The target is an AcrR family transcriptional regulator from Eubacteriales, and the sequence used here may cover just one domain. Its binding site spans helices and neighbouring loops, with aromatic side chains set among charged and polar ones.

Target sequence: MEHKLDLRVIKTRNNIKNTFIQLLNEKDFDQITVQNILEKALINRSTFYKHYTDKFHLAKSIIEEILVDYSPFLDERFSDKNRDDLSQYIKNVYDRLLEQKDILCALWKINTRSIHLYDDMQILLKNKYKAYIADHNVSDPELTDYHACIYASLVMTTIKYIFDNSGQDMTQKIVESLKPILDSVAFPFLNI

The starting design, a helical minibinder of 63 residues: MSPEVRRMFEEVMGKVPPGIDPALEERAMRQALERAVDVEDALERLRSFELDPAAYEEAARRQ

Modelled complex:
Amino acid sequence: MEHKLDLRVIKTRNNIKNTFIQLLNEKDFDQITVQNILEKALINRSTFYKHYTDKFHLAKSIIEEILVDYSPFLDERFSDKNRDDLSQYIKNVYDRLLEQKDILCALWKINTRSIHLYDDMQILLKNKYKAYIADHNVSDPELTDYHACIYASLVMTTIKYIFDNSGQDMTQKIVESLKPILDSVAFPFLNI
Amino acid sequence: MSPEVRRMFEEVMGKVPPGIDPALEERAMRQALERAVDVEDALERLRSFELDPAAYEEAARRQ
Repeated sequence: MEHKLDLRVIKTRNNIKNTFIQLLNEKDFDQITVQNILEKALINRSTFYKHYTDKFHLAKSIIEEILVDYSPFLDERFSDKNRDDLSQYIKNVYDRLLEQKDILCALWKINTRSIHLYDDMQILLKNKYKAYIADHNVSDPELTDYHACIYASLVMTTIKYIFDNSGQDMTQKIVESLKPILDSVAFPFLNI
Repeated sequence: MSPEVRRMFEEVMGKVPPGIDPALEERAMRQALERAVDVEDALERLRSFELDPAAYEEAARRQ
């Protein structure tokens, strides 16, 4: 028997998530309370606890959705079928990231034992790249993990720089400059 | 449960303000502990239930 999600559940969860993101723009994660969420979302305490145990569970739920949403874009990035202008494709990915800059920047401020979106995105990048180069067997297998770490670090740094400087519309220039940096640091043994 | 986590749990339960159902809060805290990845995370989660007394006193008074 197929089970459909209850639309009331979806609406309530979206209300709670949106309220949480708004609060992150107003105060630090450690200062946010369940009471703050209840008052701003106009829900009672039992309603919140039906969906989330605490603010950590709520934040983790949002982060998991983001990671699920971005994973297919990384799969396409590392697809052999992406034969068109790779630089233009990468720019388009950064433009999509820029559309979510405020949410991502808000969540990146959280860094606790269980809530660490920045690190989770970096690990996702590392693992996707690592799988790609392993499938193509074009680098030293003993150095694959190291090269994947370097790649992920450079990409995350680039995203953060673009977000911090988004008013300057330099995304295309930055993307074009990143390719030779990656080629000289992370891929000395790859013909990409 | 570690002794440190148990002490924090009991301290937070002793501070649940009027107007908040202690049983509802206790259940949420136990569920949060089930999700914790280590002792330090467990303590962080329990601390999040230890609310700003001024904010809670104001909320309780409005009832």

At the outset, the binder's second helix lies against target Arg45, Ser46, Tyr49, Thr53, Asp54 and His57. The following loop and third helix reach target Phe56, Arg113 and Ser114, among others. All structures here are predicted, and every change in binding is a computational model's judgement of them rather than a measurement. Each variant is made from, and compared with, the best design so far.

## Variant 1: Leu24Glu

Leu24Glu outperforms the starting design in silico and is carried forward. In the binder's second helix, leucine rests against target Arg45, Ser46 and Tyr49, while glutamate keeps only the last two. An acidic side chain may suit this polar patch near a positive charge, although it forms no salt bridge in the model.

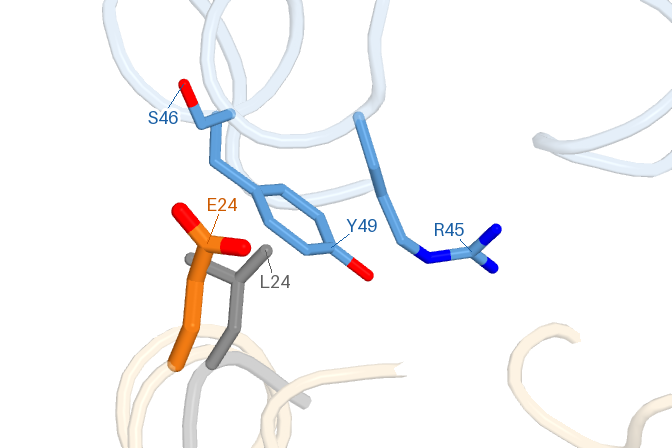
Leu24Glu, with the old side chain in gray, the new one in orange, and target Arg45, Ser46 and Tyr49 in blue. Here and below, any dashes link polar atoms that lie close in one sampled model; a bond that most other predictions lack is treated as absent in the text.

## Variant 2: Glu25Leu

With Glu25Leu, predicted affinity is far lower, so glutamate stays. This second-helix residue forms a salt bridge with target Arg45 and lies against target Tyr49, to which it also hydrogen-bonds. Leucine can make neither polar interaction and only grazes the tyrosine. Those losses probably account for the drop in this particular design.

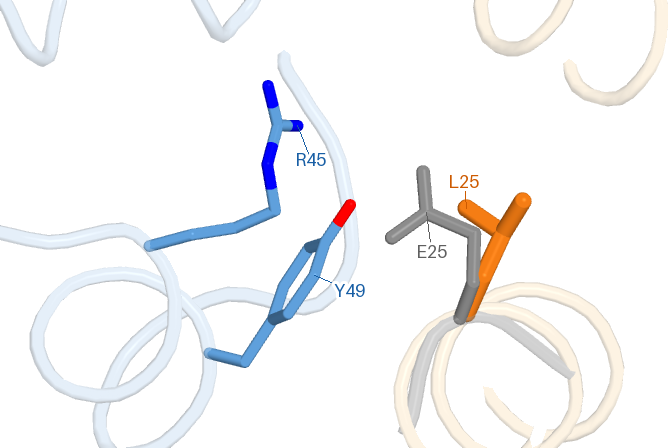
Glu25Leu beside target Arg45 and Tyr49.

## Variant 3: Val39Pro

Val39Pro leaves computed binding about the same and is not kept. Neither residue has a lasting contact with the target, though binder Tyr56 gains one with target Gln35. Position 39 begins the third helix, where proline is usually easier to accommodate than in the middle.

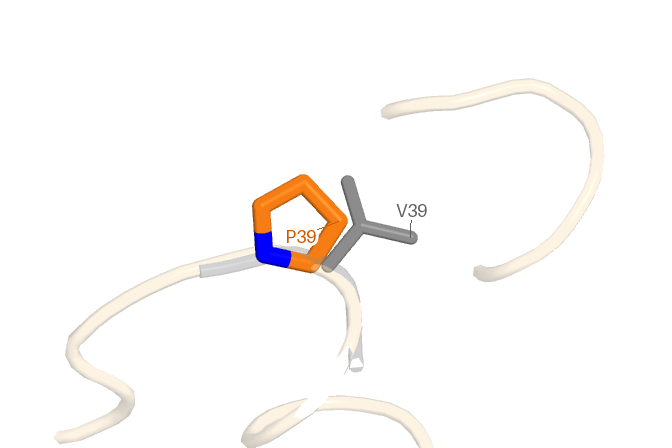
Val39Pro, with no target residue near enough to draw.

## Variant 4: Gln31Glu

Gln31Glu scores level with the best design so far and is set aside. Both side chains reach from the binder's second helix to target Thr53. They are nearly the same shape, and the added charge finds no salt-bridge partner.

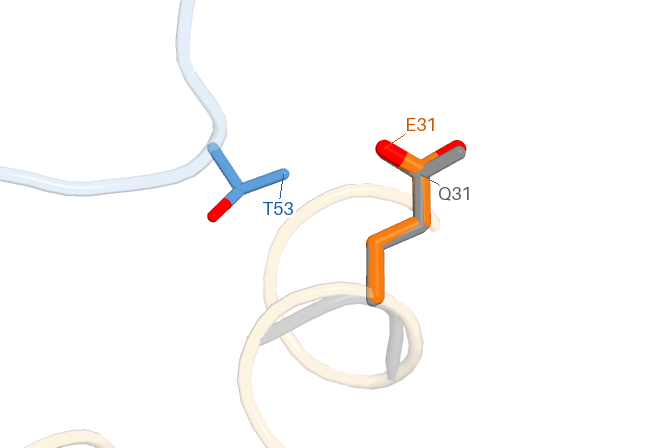
Gln31Glu next to target Thr53.

## Variant 5: Asp41Phe

Computed binding goes down sharply with Asp41Phe, and the mutation is rejected. Early in the third helix, the aspartate sits against target Arg113 and hydrogen-bonds to target Ser114. Phenylalanine is much larger and cannot make that bond. The variant cannot be placed reliably on the target, so its contacts are unknown, but losing a closely fitted polar group is a plausible cause.

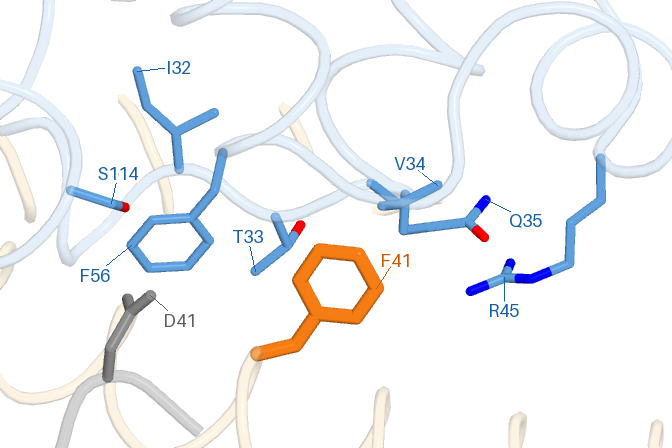
Asp41Phe laid onto the earlier design's pose, with target residues including Arg45, Phe56 and Ser114.

## Variant 6: Gln31Leu

Predicted affinity is essentially unchanged by Gln31Leu, and glutamine remains. Leucine touches target Thr53 just as glutamine and glutamate do. With an amide, an acid and a hydrocarbon performing alike, this contact appears to have little chemical preference.

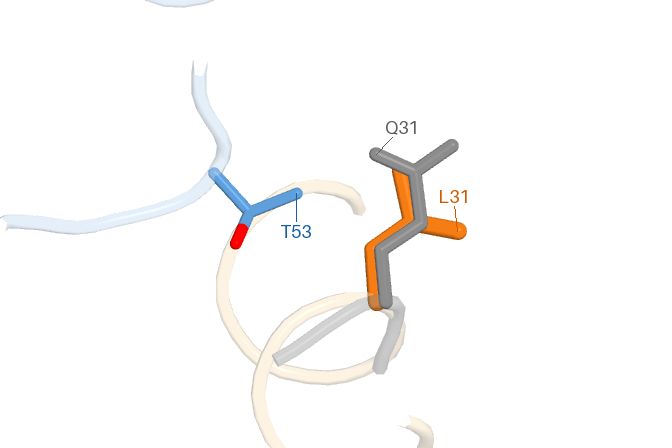
Gln31Leu next to target Thr53.

## Variant 7: Pro53Leu

Pro53Leu scores above the best design so far and is carried forward alongside Leu24Glu. Neither proline nor leucine holds a contact with the target from this third-helix position, so the interface changes are indirect. Binder Glu24 gains a hydrogen bond to target Ser46, binder Asp38 settles against target Arg113, and binder Glu44 reaches target Thr112. Meanwhile, binder Ser48 leaves target Lys55, and binder Phe49 leaves target Tyr49.

Proline lacks the backbone hydrogen that a regular helix uses for bonding. Replacing it may let the helix relax and seat itself better.

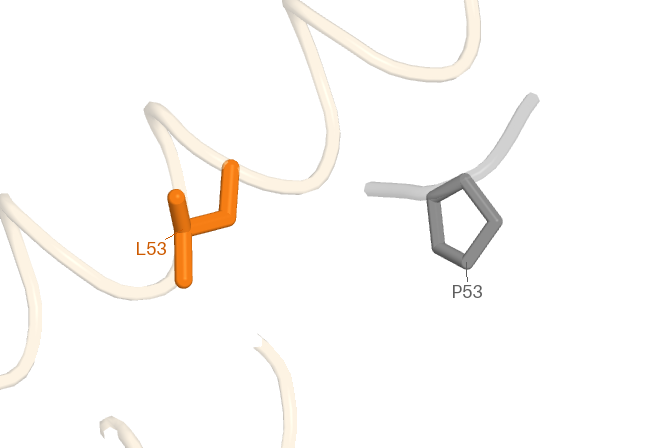
Pro53Leu, with the old binder laid onto the new pose and no target residue near enough to draw.

## Variant 8: Glu25Asp

Glu25Asp performs about the same in silico and is not adopted. In the best design so far, binder Glu25 still touches and hydrogen-bonds to target Tyr49, but no longer pairs with target Arg45. Aspartate trades the tyrosine contacts for that salt bridge. Binder Phe49 also regains target Tyr49, while binder Tyr56 loses target Gln35. The gains and losses may cancel.

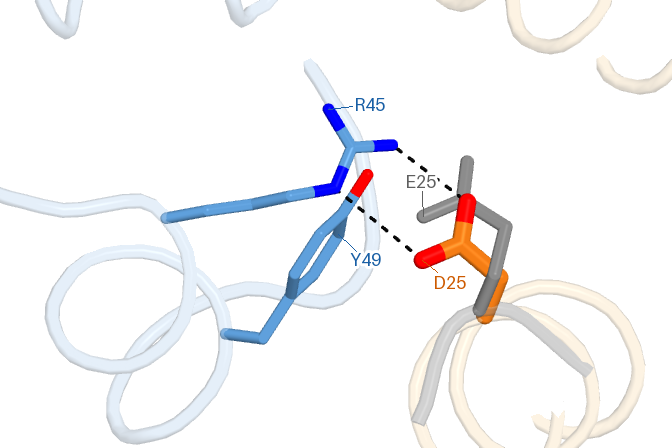
Glu25Asp beside target Arg45 and Tyr49.

## Variant 9: Glu25Phe

Computed binding holds steady with Glu25Phe, which is not kept. The ring gives up the hydrogen bond to target Tyr49 and only brushes that residue and target Arg45. Its contacts do not explain why it is tolerated when leucine is so costly. However, Glu25Leu is tested without Pro53Leu, in a design where the glutamate still makes a salt bridge, so the importance of this position may depend on the rest of the binder.

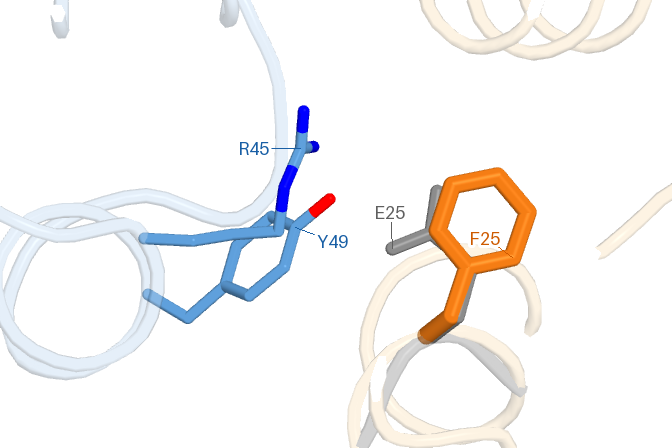
Glu25Phe with target Arg45 and Tyr49.

## Variant 10: Ala59Ile

Ala59Ile scores on a par with the best design so far, and alanine stays. Late in the third helix, alanine meets target Gln35. The larger isoleucine also reaches target Glu39, but binder Arg62 loses its salt bridge to that same glutamate, perhaps offsetting the gain.

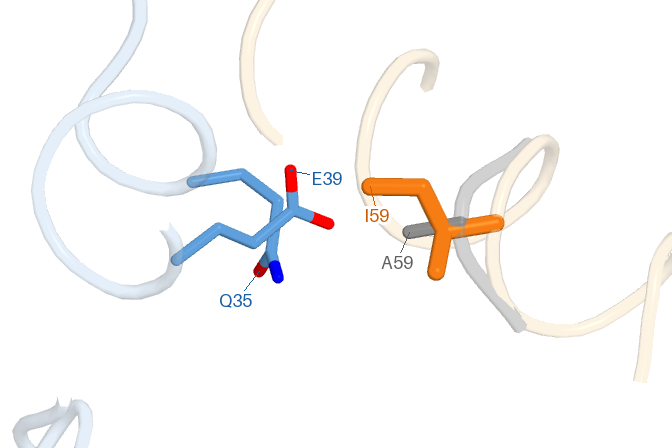
Ala59Ile near target Gln35 and Glu39.

## Variant 11: Phe49Tyr

Phe49Tyr makes no clear difference to predicted affinity and is left out. Phenylalanine in the third helix leans on target Asp54, whereas tyrosine only skims target Arg45 and Tyr49. Other contacts may compensate: binder Glu25 meets target Arg45, and binder Ser48 hydrogen-bonds to target Lys55 and touches target Phe56.

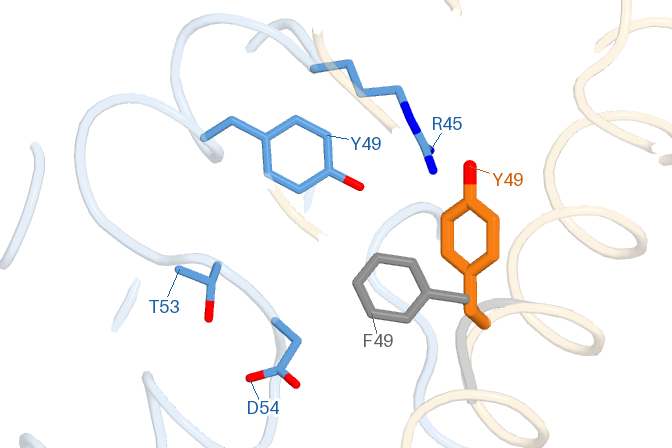
Phe49Tyr among target Arg45, Tyr49, Thr53 and Asp54.

## Variant 12: Glu44Ser

With Glu44Ser, computed binding stays about where it is, and glutamate is retained. The long side chain extends from the third helix to target Phe56 and Thr112, while serine hardly reaches even the phenylalanine. These contacts therefore seem to contribute little.

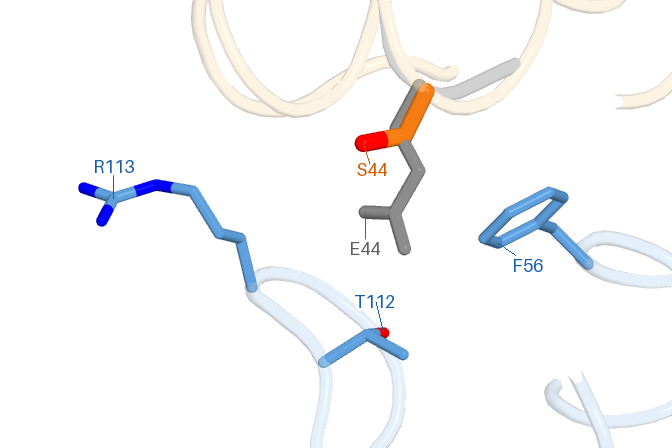
Glu44Ser near target Phe56, Thr112 and Arg113.

## Variant 13: Ile20Ala

Ile20Ala roughly matches the best design so far in silico and is not taken up. Isoleucine, in the loop before the second helix, touches target Arg45, and alanine loses that contact. Binder Glu24 also loses its hydrogen bond to target Ser46. Binder Tyr56 now meets the arginine, which may make up some of the difference.

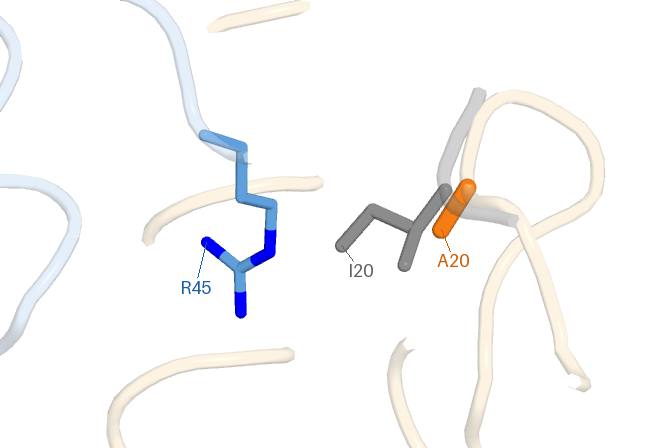
Ile20Ala beside target Arg45.

## Variant 14: Glu40Asp

Predicted affinity is similar with Glu40Asp, so the design stays as it is. Near the start of the third helix, both acids lie against target Arg113, and aspartate adds a salt bridge. That arginine already pairs with binder Asp38, so another acidic partner may have little to offer.

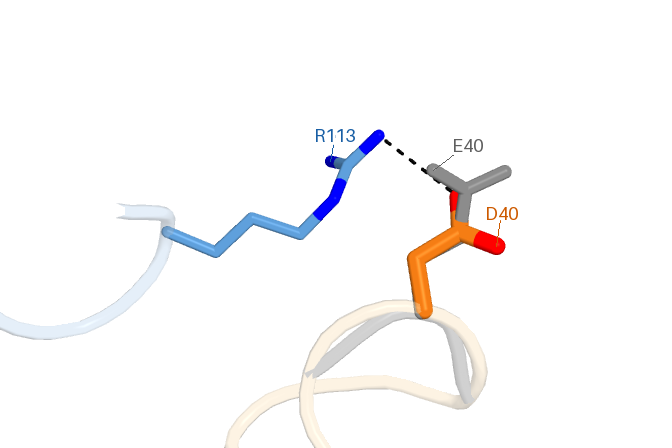
Glu40Asp beside target Arg113.

## Variant 15: Glu44Tyr

Glu44Tyr scores neither clearly above nor below the best design so far and is dropped. Tyrosine keeps the contacts with target Phe56 and Thr112 and adds target Asp30, while binder Ala32 loses target Asp54. Together with the serine variant, this suggests that binder position 44 accepts a wide range of sizes.

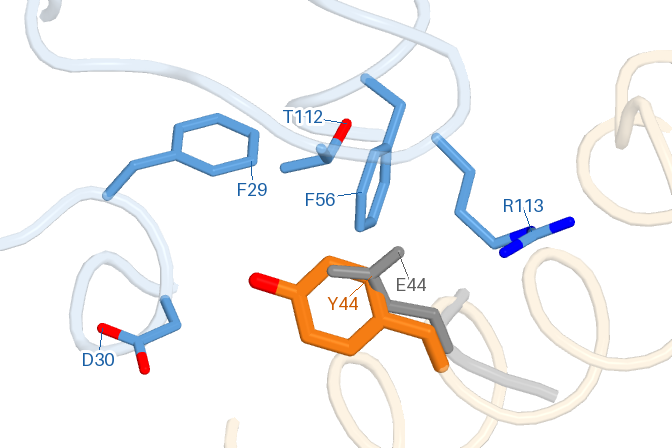
Glu44Tyr among target Phe29, Asp30, Phe56, Thr112 and Arg113.

## Variant 16: Glu24Gln

Glu24Gln has little effect on computed binding, and glutamate remains. Glutamine still rests against target Ser46 and Tyr49 but lacks the hydrogen bond to the serine. Neither that bond nor the negative charge seems necessary in the present design.

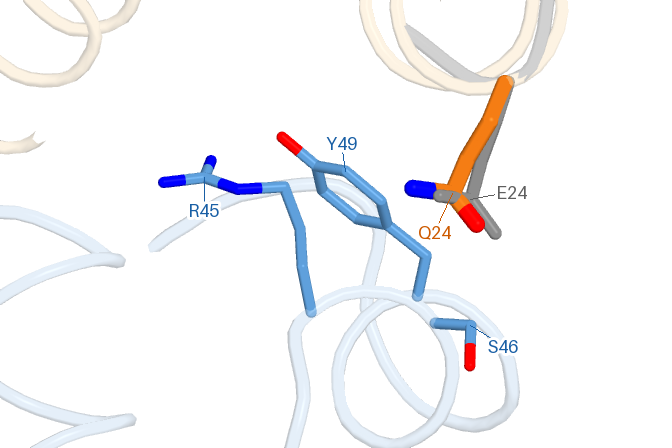
Glu24Gln with target Arg45, Ser46 and Tyr49.

## Variant 17: Asp41Asn

Asp41Asn underperforms by a wide margin in silico and is rejected. Aspartate contacts target Arg113 and hydrogen-bonds to target Ser114, but with asparagine the model finds no dependable arrangement of the complex. Since the two residues are almost the same size, bulk alone cannot explain the results at this position. Both asparagine and phenylalanine remove the carboxylate, which suggests that its charge or its pair of hydrogen-bond acceptors is what matters.

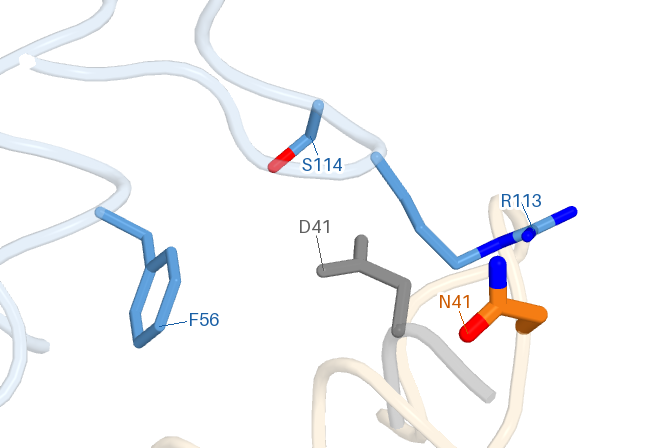
Asp41Asn laid onto the earlier design's pose, with target Phe56, Arg113 and Ser114.

## Variant 18: Glu24Ile

Glu24Ile gives about the same predicted affinity and is not kept. Isoleucine holds on to target Tyr49 but loses target Ser46, and binder Glu25 no longer lies against the tyrosine. A hydrophobic residue is thus tolerated here, so polarity alone does not explain the gain from Leu24Glu. Side-chain shape or the arrival of Pro53Leu may matter, but the contacts leave this open.

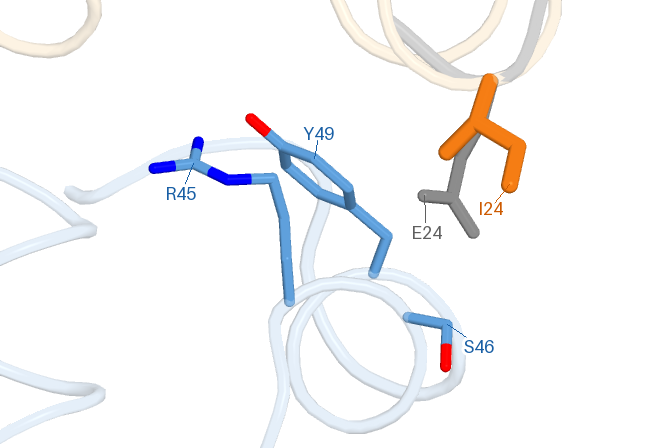
Glu24Ile with target Arg45, Ser46 and Tyr49.

## What the target wants from a binder

The best design overall is Leu24Glu + Pro53Leu. It scores far above the starting design, and its interface is predicted with confidence.

Final sequence: MSPEVRRMFEEVMGKVPPGIDPAEEERAMRQALERAVDVEDALERLRSFELDLAAYEEAARRQ

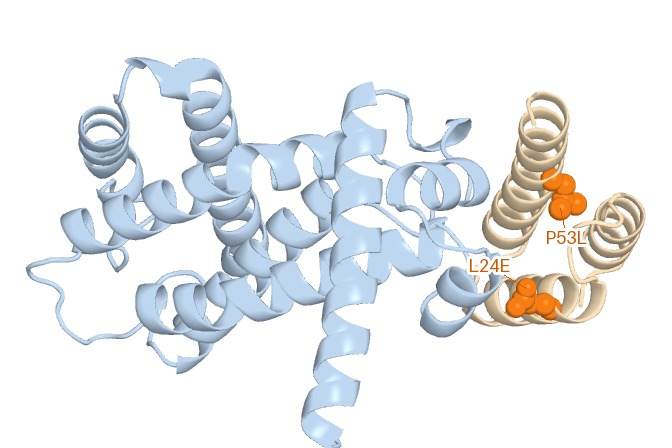
The final complex, with the target in pale blue, the binder in pale orange, and the side chains from Leu24Glu + Pro53Leu as orange spheres.

Most clearly, the predictions favor aspartate at binder position 41, facing target Arg113 and Ser114. Even its closest neutral relative is a poor substitute. Around it, binder Asp38 pairs with target Arg113, while binder Arg45 pairs with target Asp54 and hydrogen-bonds to target Ser114, although neither binder residue is tested by mutation.

They also favor leucine over proline at binder position 53, probably for the sake of the third helix. In the final model, that helix carries Leu51, Asp52, Ala55, Tyr56 and Ala59 against the target stretch from Gln31 to Gln35. Binder Asp52 hydrogen-bonds to the backbone of target Val34 and Gln35 and pairs with target Arg45, and binder Arg62 pairs with target Glu39. This suggests an acid at 52 and a base at 62, again on structural evidence alone.

Near target Ser46 and Tyr49, glutamate is a supported choice at binder positions 24 and 25. It scores above leucine at both while Pro53 is present, though the polar and hydrophobic alternatives tried alongside Leu53 do about as well as glutamate. Binder positions 20, 31, 39, 40, 44, 49 and 59 tolerate the mutations tried, and added contacts there bring no clear predicted gain. What the predictions advise avoiding is proline at 53, leucine at 25 where it displaces a salt bridge and hydrogen bond, and above all the loss of the carboxylate at 41.